# Designing a minibinder against an Undibacterium N-acetyltransferase

The target is an N-acetyltransferase from Undibacterium, possibly one domain of a larger protein.

Target sequence: MFSIALRQLYPSDLTAFLKIHCDPKTTQFNPAGPYTPLRATELLQTWCAHWQQHGFGYWTVTDAEQPEQVIGFGGIMRKKVGHLDGLNIYFRLAPTAWGKGYASQIALAALDLAFTELKASEVLGLVHKDNLASRRTLERAGFVQFTTLNDAADNEPSLIYRALPGSAAEPKA

The site spans a loop (A32 to T36), the following helix (P37 to Q45) and a neighbouring helix carrying P11 and L14. It offers hydrophobic surface around target L38, beside the charged target residues R39 and E42.

The starting binder, with 67 residues and four helices: SSSFQKKFFAQSEENSPVDKFLKRVGADKFKSEKDLTRAYLLDQKPELKEEDVKDLSTEEMFKILMQ

Co-folded model of the target and the binder:
């Protein structure tokens, strides 16, 4: 079963990156709403720079049968989450890719990288309390709700989930 | 401030190169994303002149920023 492929993020992903990150449907739970195009462009530059500096980062997610078809972005990279400084899990998929278990595949690949190759002590994920699909994805991958964070844009706290080595679940396809 | 500025600054980050640029030149200097993008592109690519970018679409300017 080869539904998605994960590869290094490149500047040439800009068009797909803008389409996904500026879409109101994929940013429903962003406190500040959809990214403006310039902010999304800057974000892509930052994530590409992380890849150059560290040799890992958020992936470009493609259809395994069609590697030119970008369907999302996600994985882990070094990031400060509130006062915490470590590895952050991320996933954002085009609406056409929802409901197919792809976010779970990304999450498990991210934890394998973190705990097997990087030997990290934990991975963190920030998620809006009402984003039930993302919360379920993290929980099924072995994350547990750990603490909360007050975001700068709105005083509603976000949930911080955490995964530890050995806590990852093996999903059944 | 304009609706662009309000939305754009709601997404500010301390280490953002665009925000650092705006601190240098004036945070409220630009009222549209196109004008800000053009100015930022010229700042980031000093080999370009204003005439090289004045007629570019915003999408074309983003592609150049990524080069």
């Amino acid at each position: 079963m080869f539904s998605i492929a994960l590869r290094q993020l490149y500047p040439s992903d800009l068009t797909a990156f803008l389409k996904i990150h500026c879409d109101p449907k994929t940013t429903q739970f962003n406190p500040a709403g959809p990214y403006t195009p310039l902010r999304a462009t800057e974000l892509l530059q930052t994530w590409c720079a992380h890849w150059q500096q560290h040799g890992f980062g958020y992936w470009t997610v493609t259809d395994a049968e069609q590697p030119e078809q970008v369907i999302g972005f996600g994985g882990i990279m070094r990031k400060k989450v509130g006062h915490l400084d470590g590895l952050n899990i991320y996933f954002r998929l085009a609406p056409t890719a929802w409901g197919k278990g792809y976010a779970s595949q990304i999450a498990l690949a991210a934890l394998d990288l973190a705990f097997t190759e990087l030997k990290a002590s934990e991975v963190l994920g920030l998620v809006h309390k009402d984003n039930l699909a993302s919360r379920r994805t993290l929980e099924r991958a072995g994350f547990v709700q750990f603490t909360t964070l007050n975001d700068a844009a709105d005083n509603e706290p976000s949930l911080i989930y955490r995964a530890l080595p050995g806590s990852a679940a093996e999903p059944k396809a | 401030s304009s609706s662009f500025q309000k939305k754009f600054f709601a997404q500010s980050e301390e280490n953002s190169p665009v925000d650092k640029f705006l601190k240098r030149v004036g945070a409220d200097k630009f009222k549209s994303e196109k004008d800000l993008t053009r100015a930022y592109l010229l700042d980031q690519k000093p080999e370009l002149k204003e005439e090289d970018v004045k007629d570019l679409s915003t999408e074309e300017m983003f592609k150049i920023l990524m080069q």

All structures and outcomes here are computed predictions, and none has been checked by experiment. Each round modifies the current lead, the best design so far, and is compared with it. Residues belong to the binder unless marked as the target's.

## The centre of the site and the adjoining loop

Q: What does E33Q do in helix 3?

A: It ranks far worse. E33 rests against target P37 and L38 and hydrogen-bonds to the latter's backbone, whereas glutamine only grazes this area. The pose shifts, and F8 loses target L38 and R39. A carboxylate probably suits the exposed backbone NH groups at the start of the target helix.

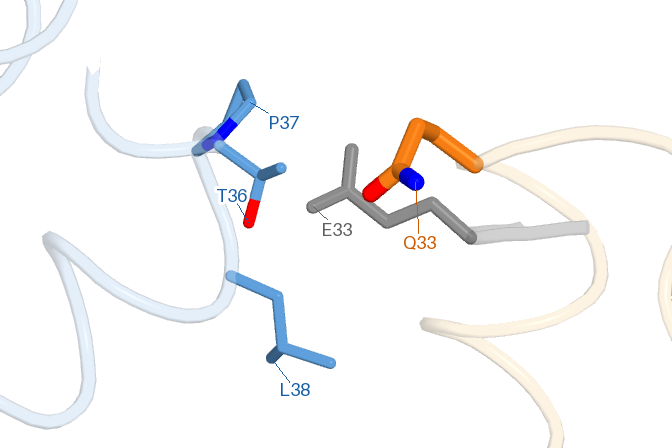
E33Q beside target T36, P37 and L38, with the old side chain gray, the new one orange and target residues blue. Throughout, dashed lines are the polar contacts of just the one model drawn; only those that persist from model to model count as bonds in the text.

Q: How does V18S fare in helix 2?

A: The modelled interaction gets much weaker. Serine hydrogen-bonds to target R39 and E42 but gives up valine's packing against target L38 and E42. The added polar bonds apparently cannot replace that nonpolar cover.

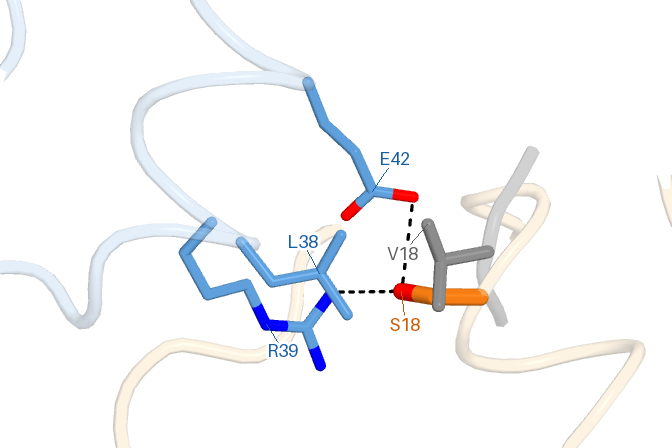
V18S with target L38, R39 and E42.

Q: What follows from F9V, A10L and L36A together?

A: The variant scores far below the current lead. Alanine keeps little of L36's contact with target L38, and the binder adopts a different pose. F9 and A10 had only marginal contacts, but no single substitution can be blamed.

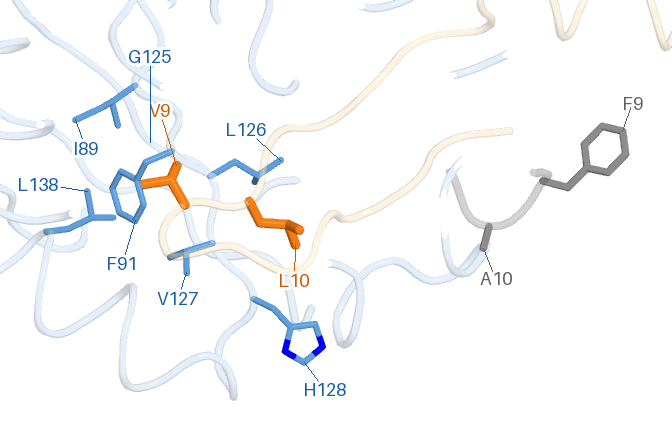
A10L and F9V near target I89, F91 and L126, with the old binder laid onto the new pose.

Q: What happens with Y40S in helix 3?

A: It is predicted to be very damaging. Y40 only brushes target L38 and Q45, yet the variant cannot be placed reliably. These contacts do not explain the result; the ring may support the binder's own fold.

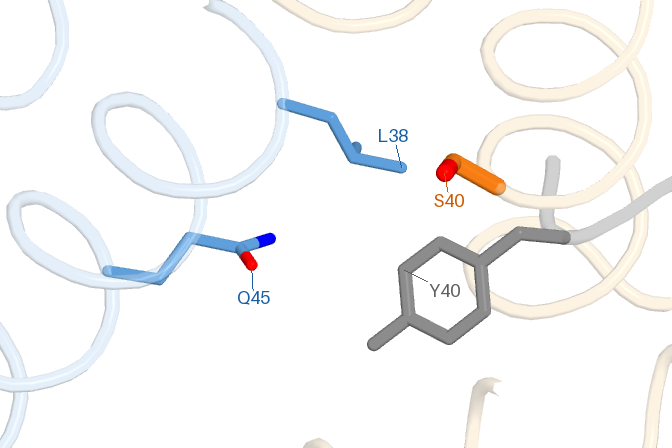
Y40S near target L38 and Q45, with the variant laid onto the earlier pose.

Q: How do Q11D, E14G and P17S perform?

A: They rank worse. Q11 lies against target A32, Y35 and R39 and bonds to the loop backbone; aspartate loses these contacts as the pose shifts. S17 trades proline's packing against target E42 for a backbone hydrogen bond, and position 14 has no lasting contact either way. Their effects cannot be separated.

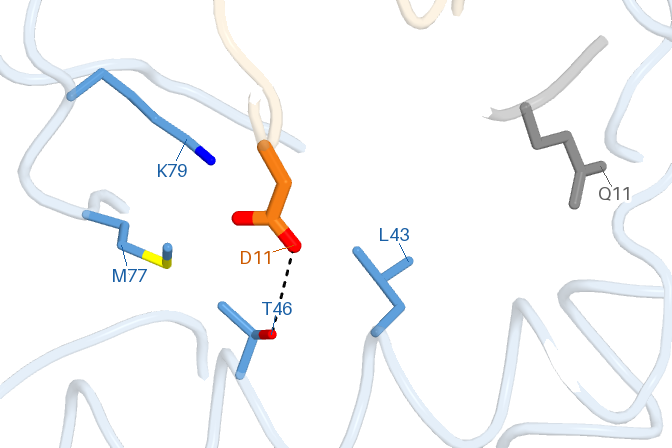
Q11D near target L43 and K79, with the old binder laid onto the new pose.

## Helix 4 and the target's helical surface

Q: What is the effect of L65M?

A: It is predicted to be tolerated, leaving the current lead in place. Methionine keeps the backbone hydrogen bond to target Q45 and adds packing against target L38 and T41, without evident benefit.

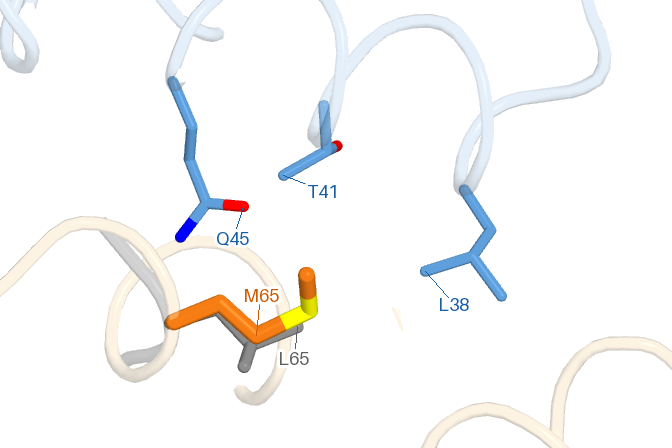
L65M with target L38, T41 and Q45.

Q: And M66I, one position along?

A: It ranks about the same and is not kept. Both side chains meet target P11, L14, T41, L44 and Q45, suggesting that this patch accepts either hydrophobic shape.

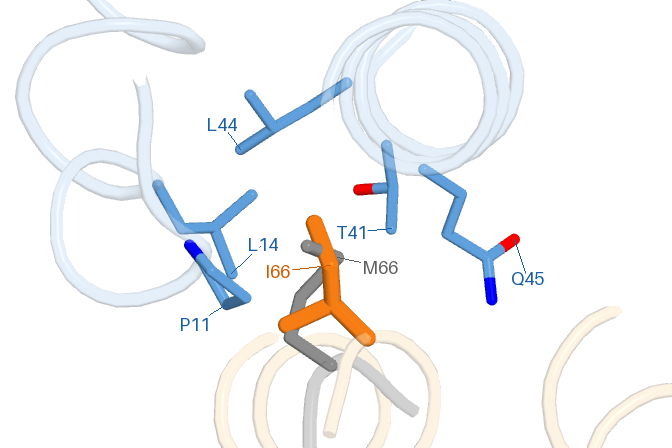
M66I among target P11, L14, T41, L44 and Q45.

Q: What does F62L change?

A: The modelled interaction gets stronger, and this variant becomes the current lead. Leucine retains the ring's contacts with target P37, L38 and T41. Meanwhile E59 gains a hydrogen bond to target T15 and packing against target L18, and K63 reaches target L14. Some contacts go, including S12's bond to target R39. The smaller side chain may let helix 4 settle closer.

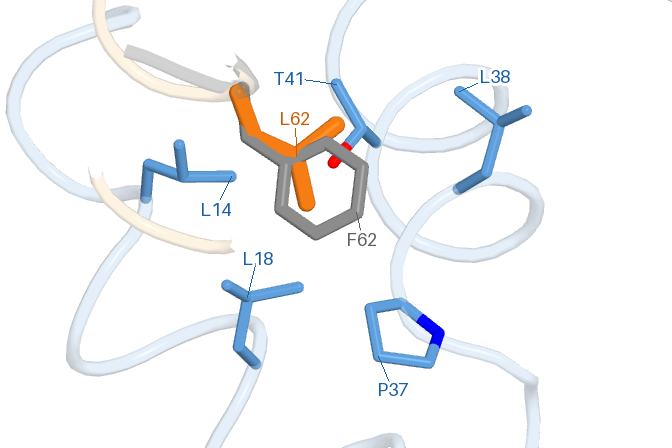
F62L with target L14, L18, P37, L38 and T41.

Q: Where do S12Y, E59L and L65F leave the design?

A: It scores far below the current lead. Y12 and F65 turn glancing contacts into packing, against target R39 and E42 and target T41 and Q45 respectively. However, L59 exchanges target T15 and L18 for target L14, and F8 loses target L38 and its backbone bond to target R39. Added bulk may displace more useful contacts.

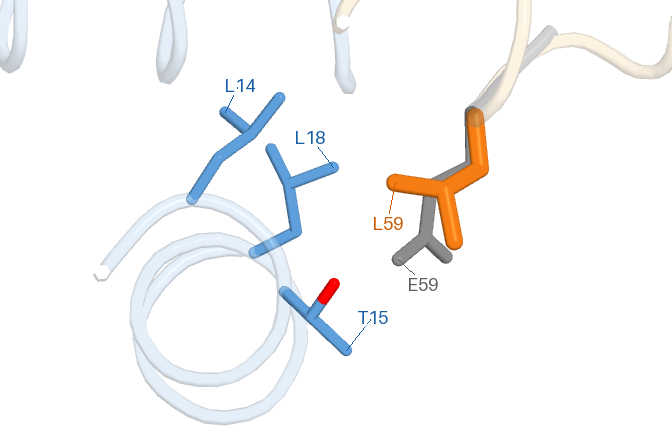
E59L with target L14, T15 and L18.

## Helix 1, the binder's following loop and the wider interface

Q: What comes of Q5M, F9L and E14P?

A: The combination is predicted to be advantageous, and all three join F62L in the current lead. Positions 5 and 14 make no persistent target contact before or after, and position 9 still only skims target R39. Contacts do not explain the gain, though proline might stiffen the binder's loop.

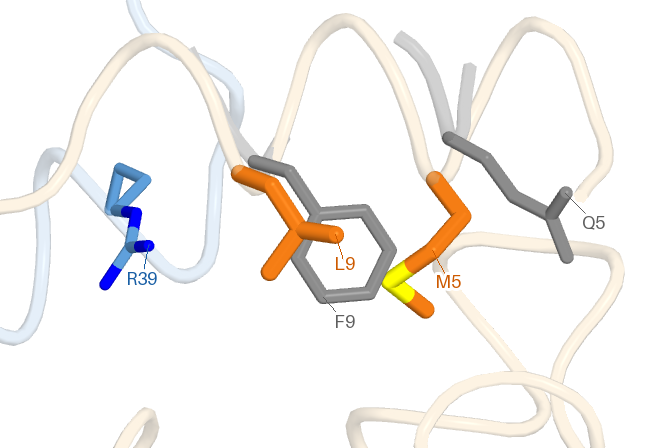
F9L and Q5M with target R39.

Q: How does the design respond to L9E, S12P and L65D?

A: It ranks far worse. Positions 9 and 12 lose their faint contact with target R39, while D65 hydrogen-bonds to target Q45, which leucine only grazed. The pose shifts, breaking bonds from K7, F8 and Q11 to target P34, R39 and A32 respectively. A dislodged helix 1 is a plausible cause.

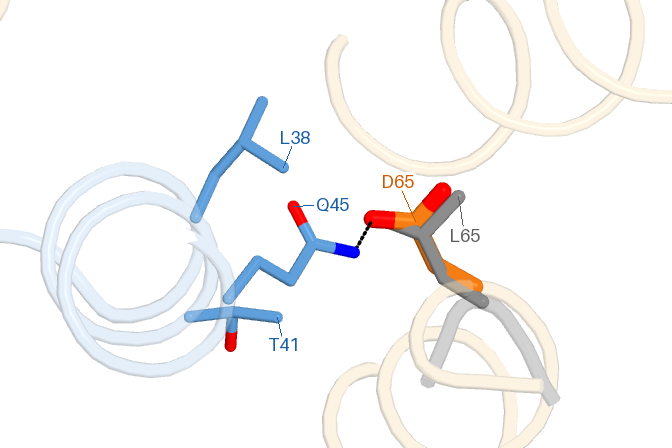
L65D with target L38, T41 and Q45.

Q: What does S16V do in the loop?

A: The modelled interaction gets weaker. Serine hydrogen-bonds to target R39 and E42, whereas valine merely leans on the latter, and V18 loses its backbone bond to that glutamate. A small hydroxyl-bearing side chain seems better suited to this charged pair.

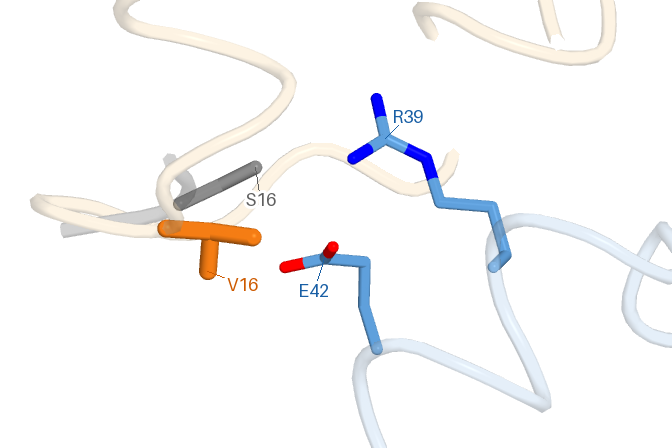
S16V with target R39 and E42.

Q: How does Q11L compare?

A: It scores about level and is not adopted. Leucine gives up hydrogen bonds to the backbone of target A32, P34 and T36 but preserves packing against target A32, Y35 and R39. Those bonds appear dispensable when leucine fills the space.

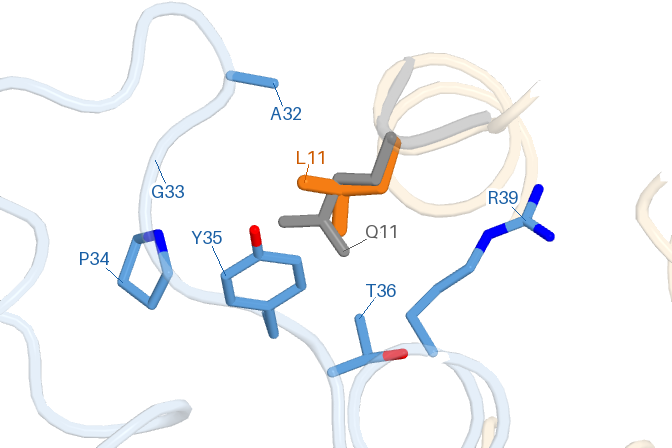
Q11L with target A32 to T36 and R39.

Q: What about Q11K, E33V and M66V?

A: Together they are predicted to be very damaging. K11 keeps glutamine's packing without its loop bonds, and brings a positive charge near target R39. V33 loses the bond to the backbone of target L38, and V66 no longer reaches target L14, T41 or L44. Any of these could contribute.

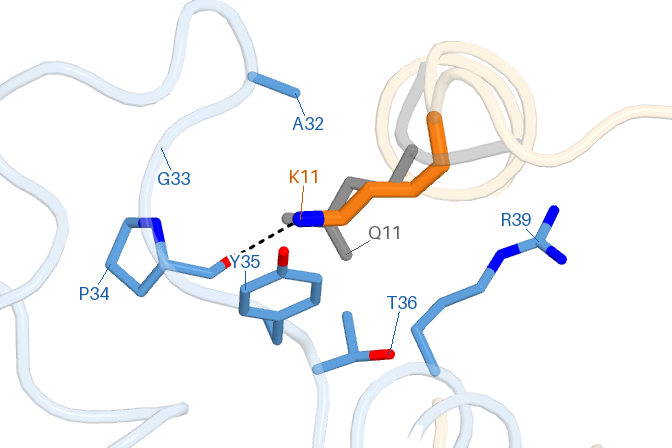
Q11K with target A32 to T36 and R39.

Q: What results from K7Y?

A: The ranking is essentially unchanged, so K7 stays. Tyrosine keeps the bond to the backbone of target P34 and the contact with target T36. Its extra packing against the proline brings no clear advantage.

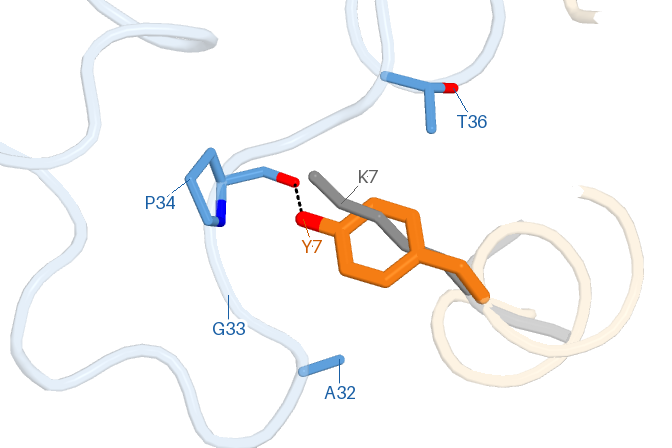
K7Y with target A32, G33, P34 and T36.

Q: How do S12F, S16H and E33F fare?

A: The modelled interaction gets much weaker. F12 gains packing against target L38, R39 and E42, but H16 loses serine's hydrogen bonds. F33 meets target T36 in place of target P37 and the L38 backbone. The rings seem a poor exchange for well-placed polar groups.

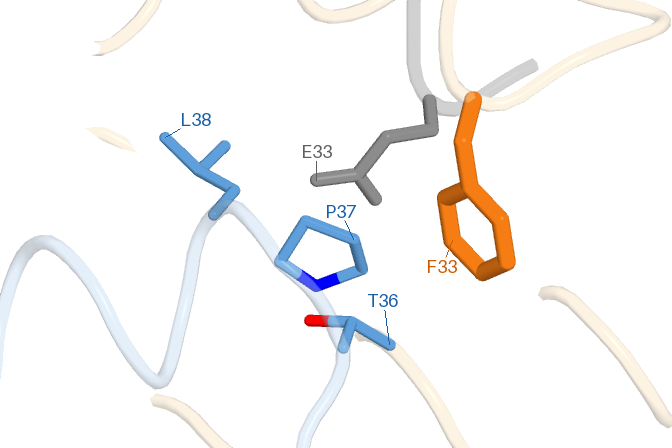
E33F with target T36, P37 and L38.

Q: What do Q11P, E59Q and L62Q produce?

A: The variant ranks far worse. The pose shifts, P11 leaves the target loop for target K79, and Q59 loses target T15 and L18. Q62 only brushes the surface leucine covered. Proline may distort helix 1, and glutamine may suit the largely nonpolar patch poorly, but neither is tested alone.

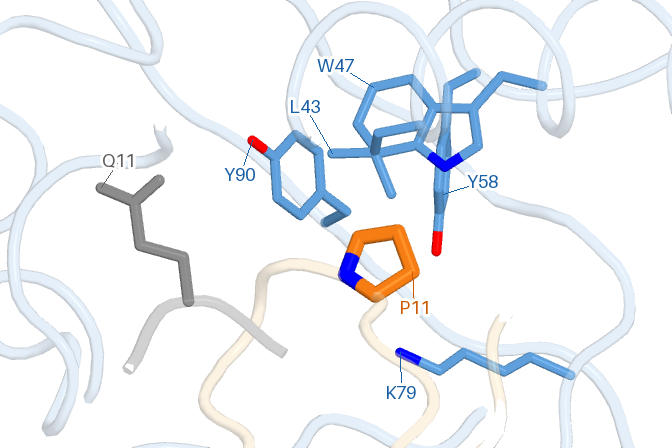
Q11P near target L43, W47 and K79, with the old binder laid onto the new pose.

## The whole interface

The best design carries Q5M, F9L, E14P and F62L. It ranks far better than the start, and its interface is predicted with confidence.

Final sequence: SSSFMKKFLAQSEPNSPVDKFLKRVGADKFKSEKDLTRAYLLDQKPELKEEDVKDLSTEEMLKILMQ

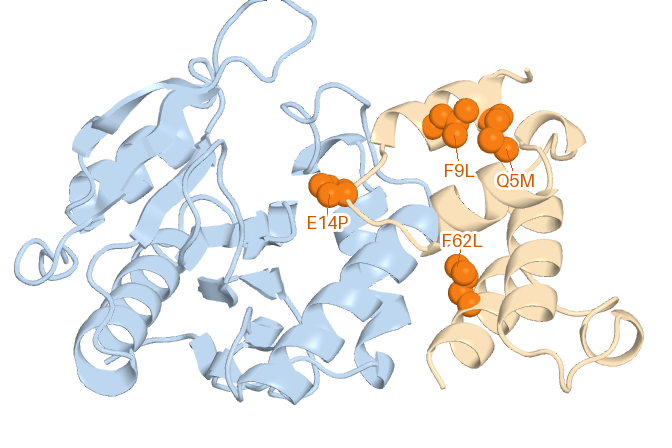
The final complex, with the target pale blue, the binder pale orange and side chains that differ from the start as orange spheres.

The predictions favor hydrophobic cover over target L38, supplied by F8, V18, L36 and L62, with leucine preferred to phenylalanine at 62. Methionine or isoleucine at 66 fills the patch by target L14 and L44. Along the target loop, position 11 accepts glutamine or leucine, and position 7 lysine or tyrosine.

Around this core, they favor well-placed polar groups: E33 at the backbone of target L38, and S16 at target R39 and E42. The best design also holds D19's salt bridge to target R39 and E59's bond to target T15, though neither is tested alone.

The predictions argue against serine at 18 or 40, glutamine at 33 and valine at 16. Combinations with aromatic residues or proline at 12 also fare poorly, and added contacts alone are no sign of stronger predicted binding.